An antibody Fv against the helical face of a ParE-like toxin

The surface covered by the binder centred on a helix near the N-terminus of the target, a type II bacterial toxin-antitoxin system ParE-like toxin domain-containing protein, and extended onto an adjacent strand and loops. It combined charged side chains with a small hydrophobic patch. All structures and binding outcomes described here were computed predictions, not measurements.

The target sequence was: MTHRLAQRPAFKRAYKRLHPNQREAVNDAIRTILADPASGEEKKGDLAGVRVFKFDCIHQTFLLAYTRDDALCTLLSLGPHENFYRDLKG

The starting Fv, numbered sequentially along each chain, was: VH: QVQLVQSGAEVKKPGASVKVSCKASGYTFTSSFMNWMRQAPGQGLEWMGWIYAKTGTTTYADKFQGRVTFTLDTSISTAYMELSRLRSDDTAVYYCAREIPGQRYHVLDYWGQGTLVTVSS VL: DVVMTQSPLSLPVTLGQPASISCRSSQSSRKFLEFASEHWYLQKPGQSPQLLIYLVSNRASGVPDRFSGSGSGTDFTLKISRVEAEDVGVYYCMQQDLIRGTFGQGTKLEIK

The two are predicted to dock like this:
């Protein structure tokens, strides 16, 4: 493994609210991000340095925001598409 | 018709290295993890680590760190496991198994046929 | 390091009777961040292992409904409601966190 994993409180709270099958889809996304930290779309402006990974979570589009450096991947937030950016900026 | 076909049995002397191949077919190789396991005669399965075929990112079990190397040749959809400084207790059947993110959630759903590596003392 | 401990290691069973295999993790696999998943594999004599149960309780494709999995935290169980001759082999539990995997020692099921 090349990256350690950290989690912000907003991510932890969102993850905890998920149903078990949604959590497994999110775990799959995290595993992909850890194996390919560049897979998320790089954001600009107020969100510079943030990447967003888009994935299917039980027939719903979810977004996962994260940052990365050489050794650390930090999970920032998680949620369905429609509320995601509002919550991320808050 | 997912298939993982491994290279043939090998006999090695202590101190040598061995490189086992695992050729994949029937699915998109670069969208998958390849896991490696081994099983000593009469013993249980032991996880050795994985490589992500898209990026070459690797993780090795602590026991094998420093002795094992996973590599890829994506042009022929093949993963390789090389174990160095072999000892007699490295005698085992070595398996590759694929892991596809998504519908099957981090599971080893298809396994190669196994490769016997014998390290003769 | 995670250690997965299976019990029993040898399980002779009469045809048609139930069987139960337990698996205990040295680390919790509870649903918090850094979640670990628990799976079961079967290795029939002379064969490569095959996926049996994934994510604690879901049967893989083609697995009969006499197989069931359950558990939470550190304790997991595989049950066979009525053992058939084709069920002979070695059963392995596996815990996989986001990064690493660990197999139990295996439970050899035999018809007695």
């Amino acid at each position: 493994m090349t990256h350690r994993l950290a989690q912000r409180p907003a991510f932890k709270r969102a993850y905890k609210r998920l149903h078990p099958n949604q959590r497994e889809a999110v775990n799959d996304a995290i595993r992909t991000i850890l194996a390919d930290p560049a897979s998320g779309e790089e954001k600009k402006g107020d969100l510079a340095g943030v990447r967003v990974f888009k994935f299917d979570c039980i027939h719903q589009t979810f977004l996962l925001a994260y940052t990365r450096d050489d050794a650390l991947c930090t999970l920032l937030s998680l949620g369905p598409h429609e509320n995601f950016y509002r919550d991320l900026k808050g | 018709q997912v298939q993982l076909v491994q290279s043939g049995a090998e006999v090695k002397k202590p101190g040598a290295s061995v490189k086992v191949s695992c050729k994949a077919s029937g699915y998109t190789f670069t969208s998958s993890f390849m896991n490696w396991m081994r099983q000593a005669p009469g013993q249980g399965l032991e996880w050795m680590g994985w490589i992500y075929a898209k990026t070459g990112t690797t993780t090795y079990a602590d026991k094998f760190q420093g002795r094992v190397t996973f590599t890829l040749d994506t042009s022929i959809s093949t993963a390789y496991m090389e174990l160095s400084r072999l000892r007699s207790d490295d005698t085992a059947v070595y398996y590759c198994a694929r892991e596809i993110p998504g519908q099957r959630y981090h599971v080893l759903d298809y396994w190669g046929q196994g490769t016997l590596v014998t390290v003769s003392s | 390091d995670v250690v997965m401990t299976q019990s029993p290691l040898s399980l002779p069973v009469t045809l048609g009777q139930p069987a139960s295999i337990s698996c205990r993790s040295s680390q919790s696999s509870r649903k918090f961040l850094e979640f670990a998943s628990e799976h079961w594999y079967l290795q029939k004599p002379g064969q490569s292992p095959q996926l049996l149960i994934y994510l604690v309780s879901n049967r893989a494709s083609g697995v009969p409904d006499r197989f069931s999995g359950s558990g939470s935290g550190t304790d997991f169980t595989l049950k066979i409601s009525r053992v058939e001759a084709e069920d002979v082999g070695v059963y392995y539990c596996m815990q996989q966190d986001l990064i690493r995997g660990t197999f139990g020692q295996g439970t050899k099921l035999e018809i007695k």

In the starting model, heavy-chain CDR-H2 met target Ala35 and Asp36 at the end of the helix, while CDR-H3 engaged target Asp28 and Arg31. The light chain covered target Glu24, Asn27, Ile30 and Leu34 and reached across to Gln7 and Tyr15. Each design was made from, and compared with, the best so far, termed the reference.

Modelling suggested that, upon heavy-chain Glu99Gln, the binder gained affinity for the target, and this design became the reference. The CDR-H3 glutamate had formed a salt bridge with target Arg31, whereas glutamine made no persistent contact. Heavy-chain Trp50 and Thr57 newly rested against the target's N-terminus. The salt bridge may not have repaid the cost of placing a carboxylate near target Asp28.

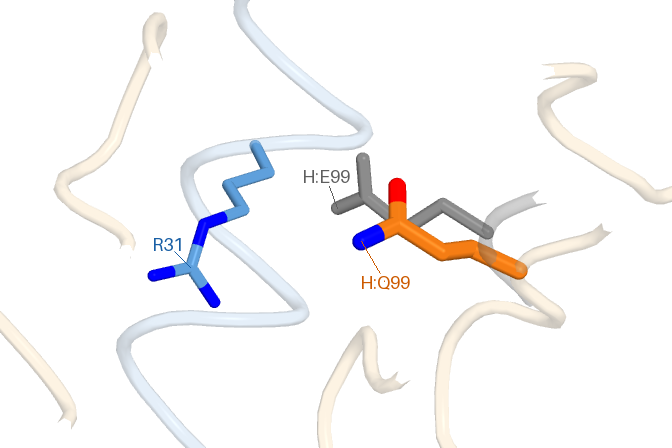
Heavy-chain Glu99Gln beside target Arg31, with the old side chain in gray, the new in orange and the target in blue. Throughout, dashed lines are the polar contacts of just the one model drawn; the text counts only contacts that most of the models share.

With heavy-chain His106Tyr, the predicted association deteriorated sharply, and the reference stood. The CDR-H3 histidine had hydrogen-bonded to target Asp28 and lain against both Asp28 and Arg31. Tyrosine kept only the Arg31 contact, and light-chain Ser37 lost its hydrogen bond to target Glu24. The longer phenol probably could not reproduce the bonding geometry of the imidazole.

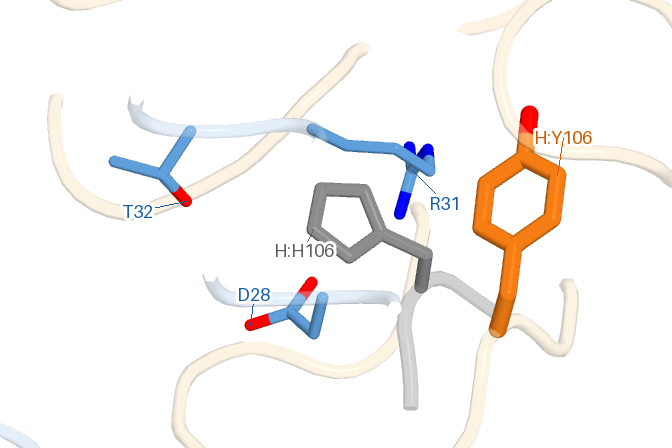
Heavy-chain His106Tyr with target Asp28, Arg31 and Thr32.

The light-chain Phe32Tyr/Gly101Arg variant was predicted to bind better and was kept as the reference. In CDR-L1, Phe32 had only grazed the target strand, whereas tyrosine lay against target Leu5 and hydrogen-bonded to its backbone. In CDR-L3, Arg101 brought a potentially repulsive charge near target Arg31. Heavy-chain Gln99 and Pro101 also gained contacts with target Asp28. Neither edit was tested alone, so their contributions could not be separated.

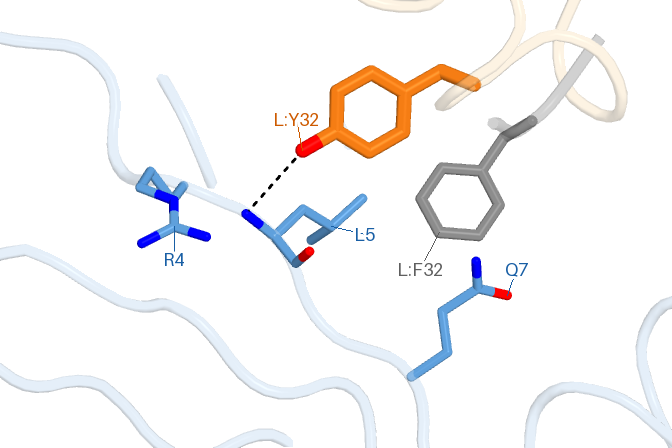
Light-chain Phe32Tyr with target Arg4, Leu5 and Gln7.

The binder was changed by heavy-chain Ile100Leu, with no net effect on predicted binding, and the edit was not retained. Both isomers only brushed target Asp28, so the shape of this CDR-H3 side chain apparently mattered little. Heavy-chain Gly102 lost its backbone hydrogen bond to that aspartate without evident cost.

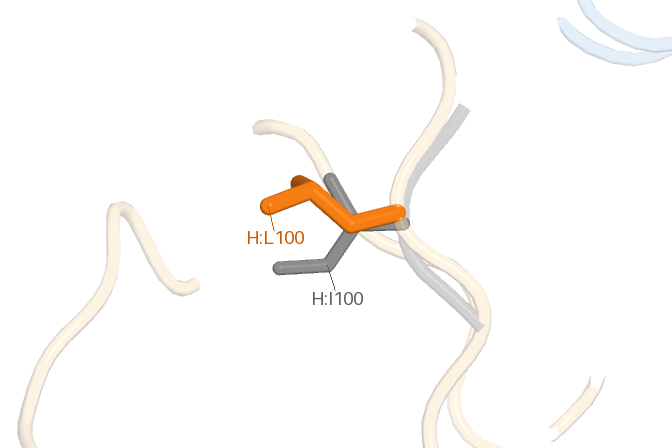
Heavy-chain Ile100Leu, with no target residue near enough to be drawn.

Modelling indicated that, upon heavy-chain Trp50His/light-chain Asp97Phe, the binder lost much of its affinity, and the pair was discarded. The smaller histidine scarcely reached target Ala35, which the CDR-H2 tryptophan had covered, and the backbone hydrogen bond from light-chain position 97 to target Arg31 disappeared. The Fv shifted, giving heavy-chain His106 new contacts but costing heavy-chain Phe33 and Tyr52 packing and heavy-chain Lys54 its salt bridge. Either edit could have been responsible.

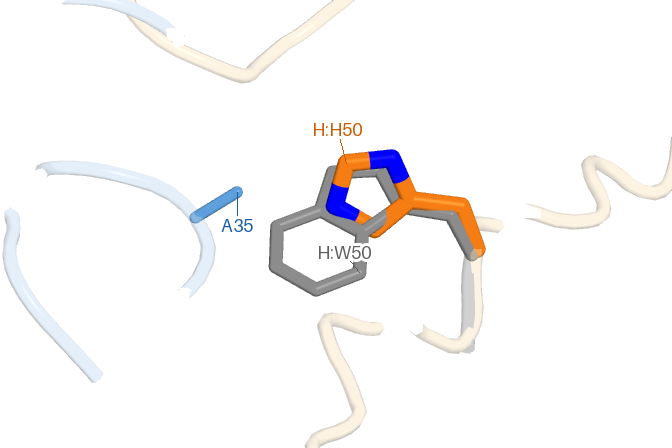
Heavy-chain Trp50His near target Ala35, with the old binder superimposed on the new pose.

With light-chain Leu98Phe, the modelled association weakened greatly, leaving the reference unchanged. The CDR-L3 leucine had sat against target Asn27 and Ile30, its backbone bonded to Arg31. Phenylalanine also reached target Leu5 and Leu34, but that bond was lost, as were the contacts of heavy-chain Gln99 and Pro101 with target Asp28. The ring may have been too bulky to let neighbouring loops seat properly.

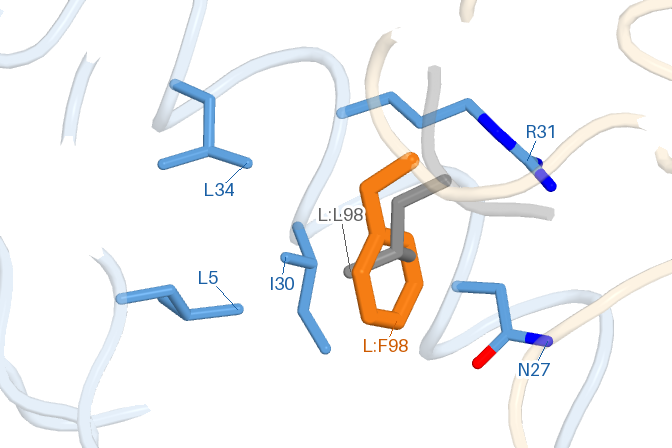
Light-chain Leu98Phe among target Leu5, Asn27, Ile30, Arg31 and Leu34.

The light-chain Glu34Pro variant was dropped, as it was predicted to bind less well. The CDR-L1 glutamate had hydrogen-bonded to target Gln7, while proline, which has no polar side-chain group, merely skimmed target Tyr15. Loss of that bond was the simplest explanation, although proline could also have constrained the loop.

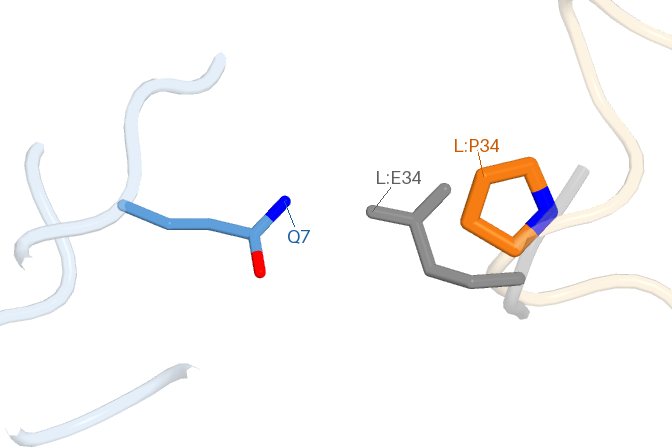
Light-chain Glu34Pro beside target Gln7.

The binder was altered by light-chain Leu98Tyr. What followed was a large impairment of predicted binding, and the edit was rejected. Tyrosine extended to target Leu5 and Leu34 as phenylalanine had, yet preserved the backbone bond to Arg31, so loss of that bond could not explain both results. Both rings separated heavy-chain Pro101 from target Asp28, consistent with excess bulk.

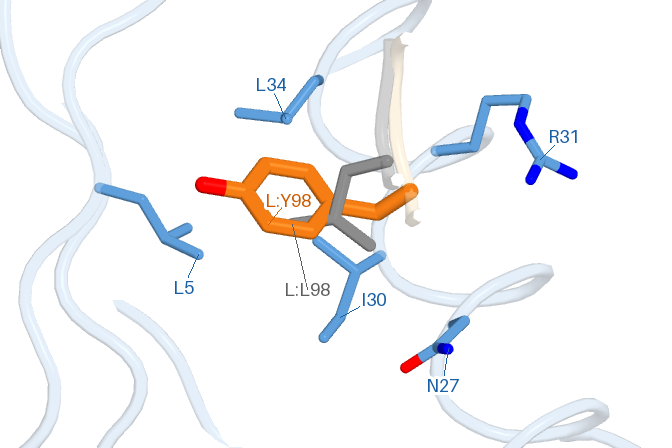
Light-chain Leu98Tyr among target Leu5, Asn27, Ile30, Arg31 and Leu34.

Modelling suggested a severe loss of affinity upon heavy-chain Trp50Val/light-chain Asp97Tyr, and the reference was retained. The original residues had contacted target Ala35 and Arg31, respectively. The variant could not be placed reliably on the target, so no new contacts were available to explain the loss.

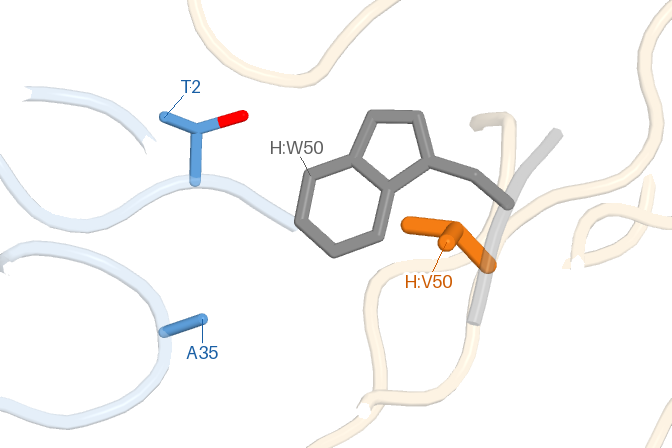
Heavy-chain Trp50Val with target Thr2 and Ala35.

With heavy-chain Lys54Arg, the predicted association seemed to hold, and lysine was kept. Both CDR-H2 residues formed a salt bridge with target Asp36, suggesting that either positive group suited this site.

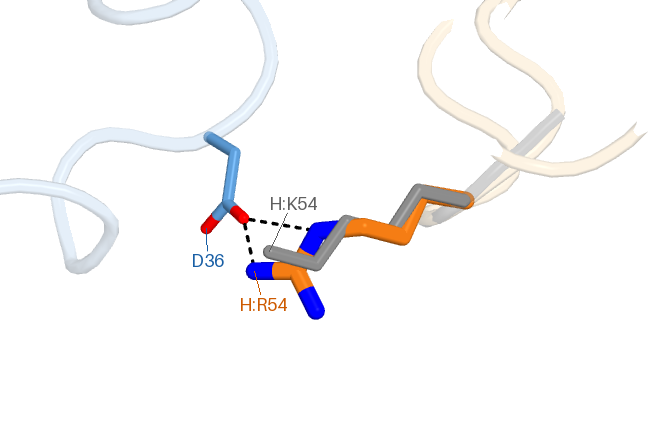
Heavy-chain Lys54Arg beside target Asp36.

The heavy-chain Gln99Tyr variant was computed to bind better and became the reference. Glutamine had by this stage been hydrogen-bonded to target Asp28. Tyrosine bonded to both Asp28 and Arg31 and packed against each. Its uncharged ring and its hydroxyl, able to donate and accept hydrogen bonds, plausibly suited these opposite charges one helical turn apart.

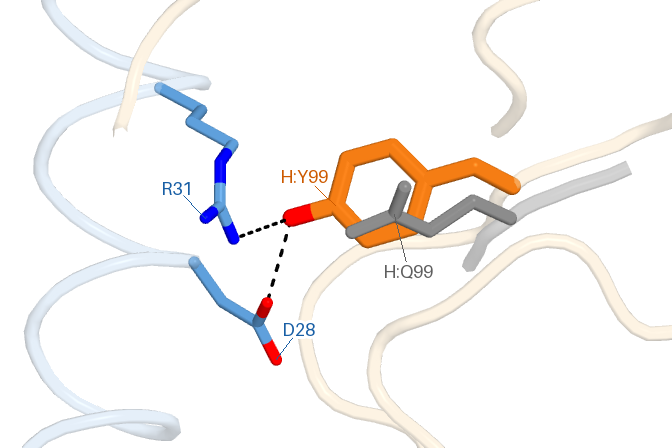
Heavy-chain Gln99Tyr with target Asp28 and Arg31.

The binder was changed by heavy-chain Gln103Glu, which left predicted binding about level and was not carried forward. Both CDR-H3 residues made only marginal contact with target Asp28, probably too little for the added negative charge to matter.

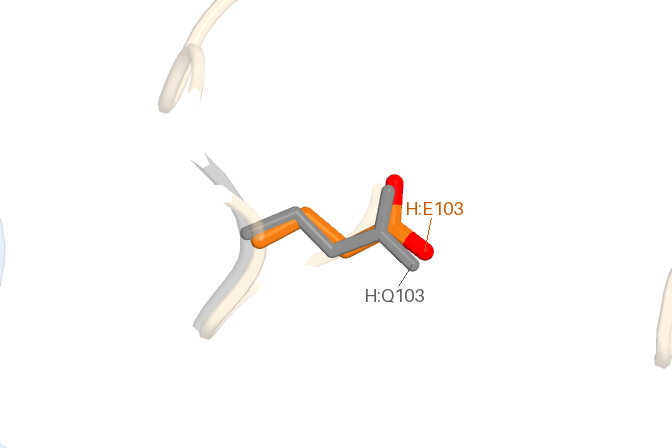
Heavy-chain Gln103Glu, with no target residue within drawing range.

Modelling indicated that, upon heavy-chain Tyr52Ile/light-chain Asp97Glu, affinity fell steeply, and the pair was set aside. Isoleucine still lay against target Ala35, and glutamate kept the backbone bond to target Arg31. However, heavy-chain Thr55 and Thr57 both lost their hydrogen bonds to the Ala35 backbone. This pointed to a loosened CDR-H2, although neither edit could be singled out.

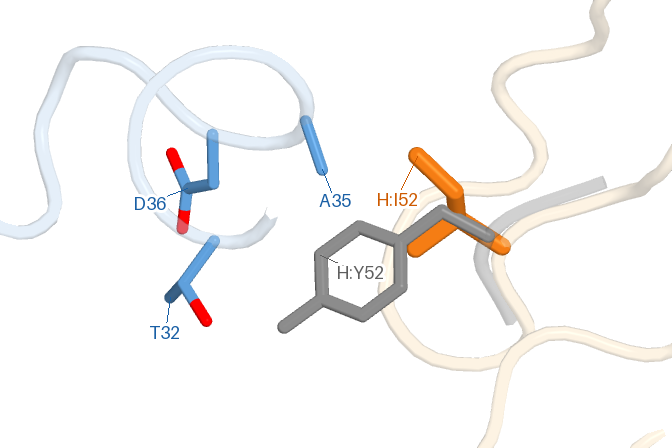
Heavy-chain Tyr52Ile with target Thr32, Ala35 and Asp36.

With heavy-chain Thr57Ser, the computed association was essentially unchanged, and the reference stood. Serine still touched target Ala35 but lacked threonine's hydrogen bond to its backbone. New packing of heavy-chain Trp50 on target Arg31, and of heavy-chain Thr59 on target His3, may have compensated.

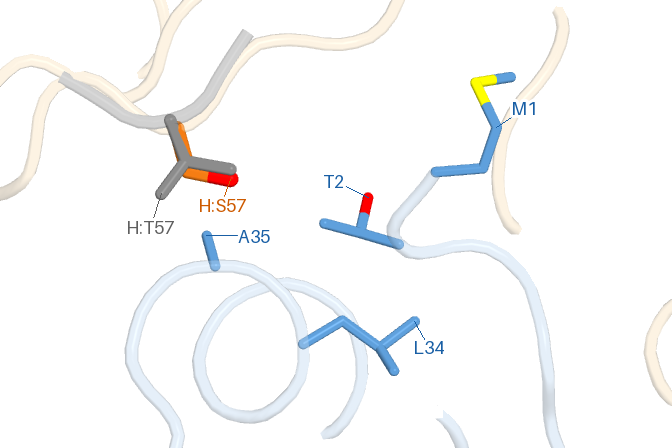
Heavy-chain Thr57Ser with target Met1, Thr2, Leu34 and Ala35.

The heavy-chain Gly102Pro variant was predicted to bind far worse and was dropped. The glycine backbone had hydrogen-bonded to target Asp28. Proline, which lacks an amide hydrogen, lay instead against target Asn21 and Glu24, and heavy-chain Tyr99 exchanged its bonds to target Asp28 and Arg31 for one to Glu24. Since the glycine's bond had been lost harmlessly before, rearrangement of CDR-H3 was the likelier cause.

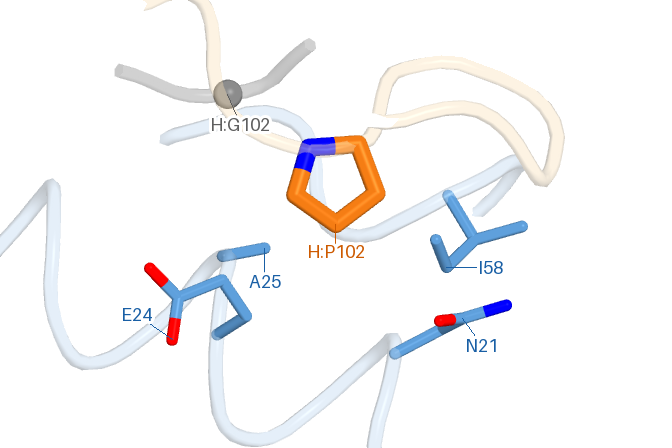
Heavy-chain Gly102Pro with target Asn21, Glu24, Ala25 and Ile58, the old binder superimposed on the new pose.

The best design overall combined heavy-chain Glu99Tyr, reached through glutamine, with light-chain Phe32Tyr/Gly101Arg. It was predicted to bind far better than the starting Fv, and its interface was modelled with confidence.

Its sequence was: VH: QVQLVQSGAEVKKPGASVKVSCKASGYTFTSSFMNWMRQAPGQGLEWMGWIYAKTGTTTYADKFQGRVTFTLDTSISTAYMELSRLRSDDTAVYYCARYIPGQRYHVLDYWGQGTLVTVSS VL: DVVMTQSPLSLPVTLGQPASISCRSSQSSRKYLEFASEHWYLQKPGQSPQLLIYLVSNRASGVPDRFSGSGSGTDFTLKISRVEAEDVGVYYCMQQDLIRRTFGQGTKLEIK

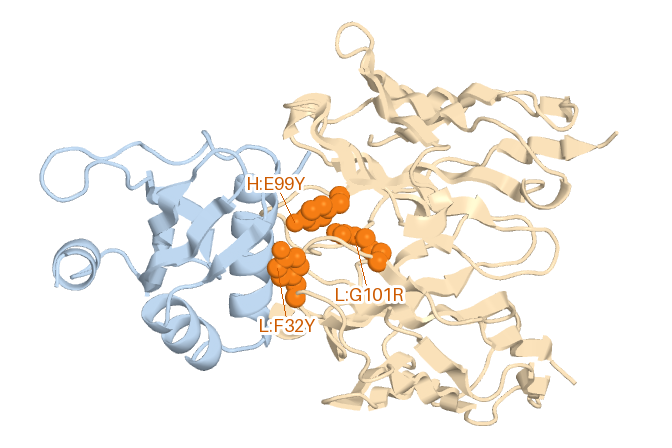
The whole final complex, with the target in pale blue, the binder in pale orange and side chains differing from the start as orange spheres.

Taken together, the predictions favoured a binder centred on target Asp28 and Arg31. This called for a neutral hydrogen-bonding residue at heavy-chain position 99, tyrosine being the best tried, supported by heavy-chain His106 and a flexible Gly102. At the end of the helix they favoured a positive charge at heavy-chain position 54 facing target Asp36, and small hydroxyl-bearing residues beside target Ala35. On the light chain they favoured leucine at 98 against target Asn27 and Ile30, a hydrogen-bonding glutamate at 34 for target Gln7, and Tyr32 together with Arg101. They disfavoured aromatic rings at light-chain 98, tyrosine at heavy-chain 106, proline at heavy-chain 102 or light-chain 34, and replacing heavy-chain Trp50 or Tyr52 together with light-chain Asp97. Touching more of the target brought no predicted benefit when it disturbed the contacts of CDR-H3 with target Asp28.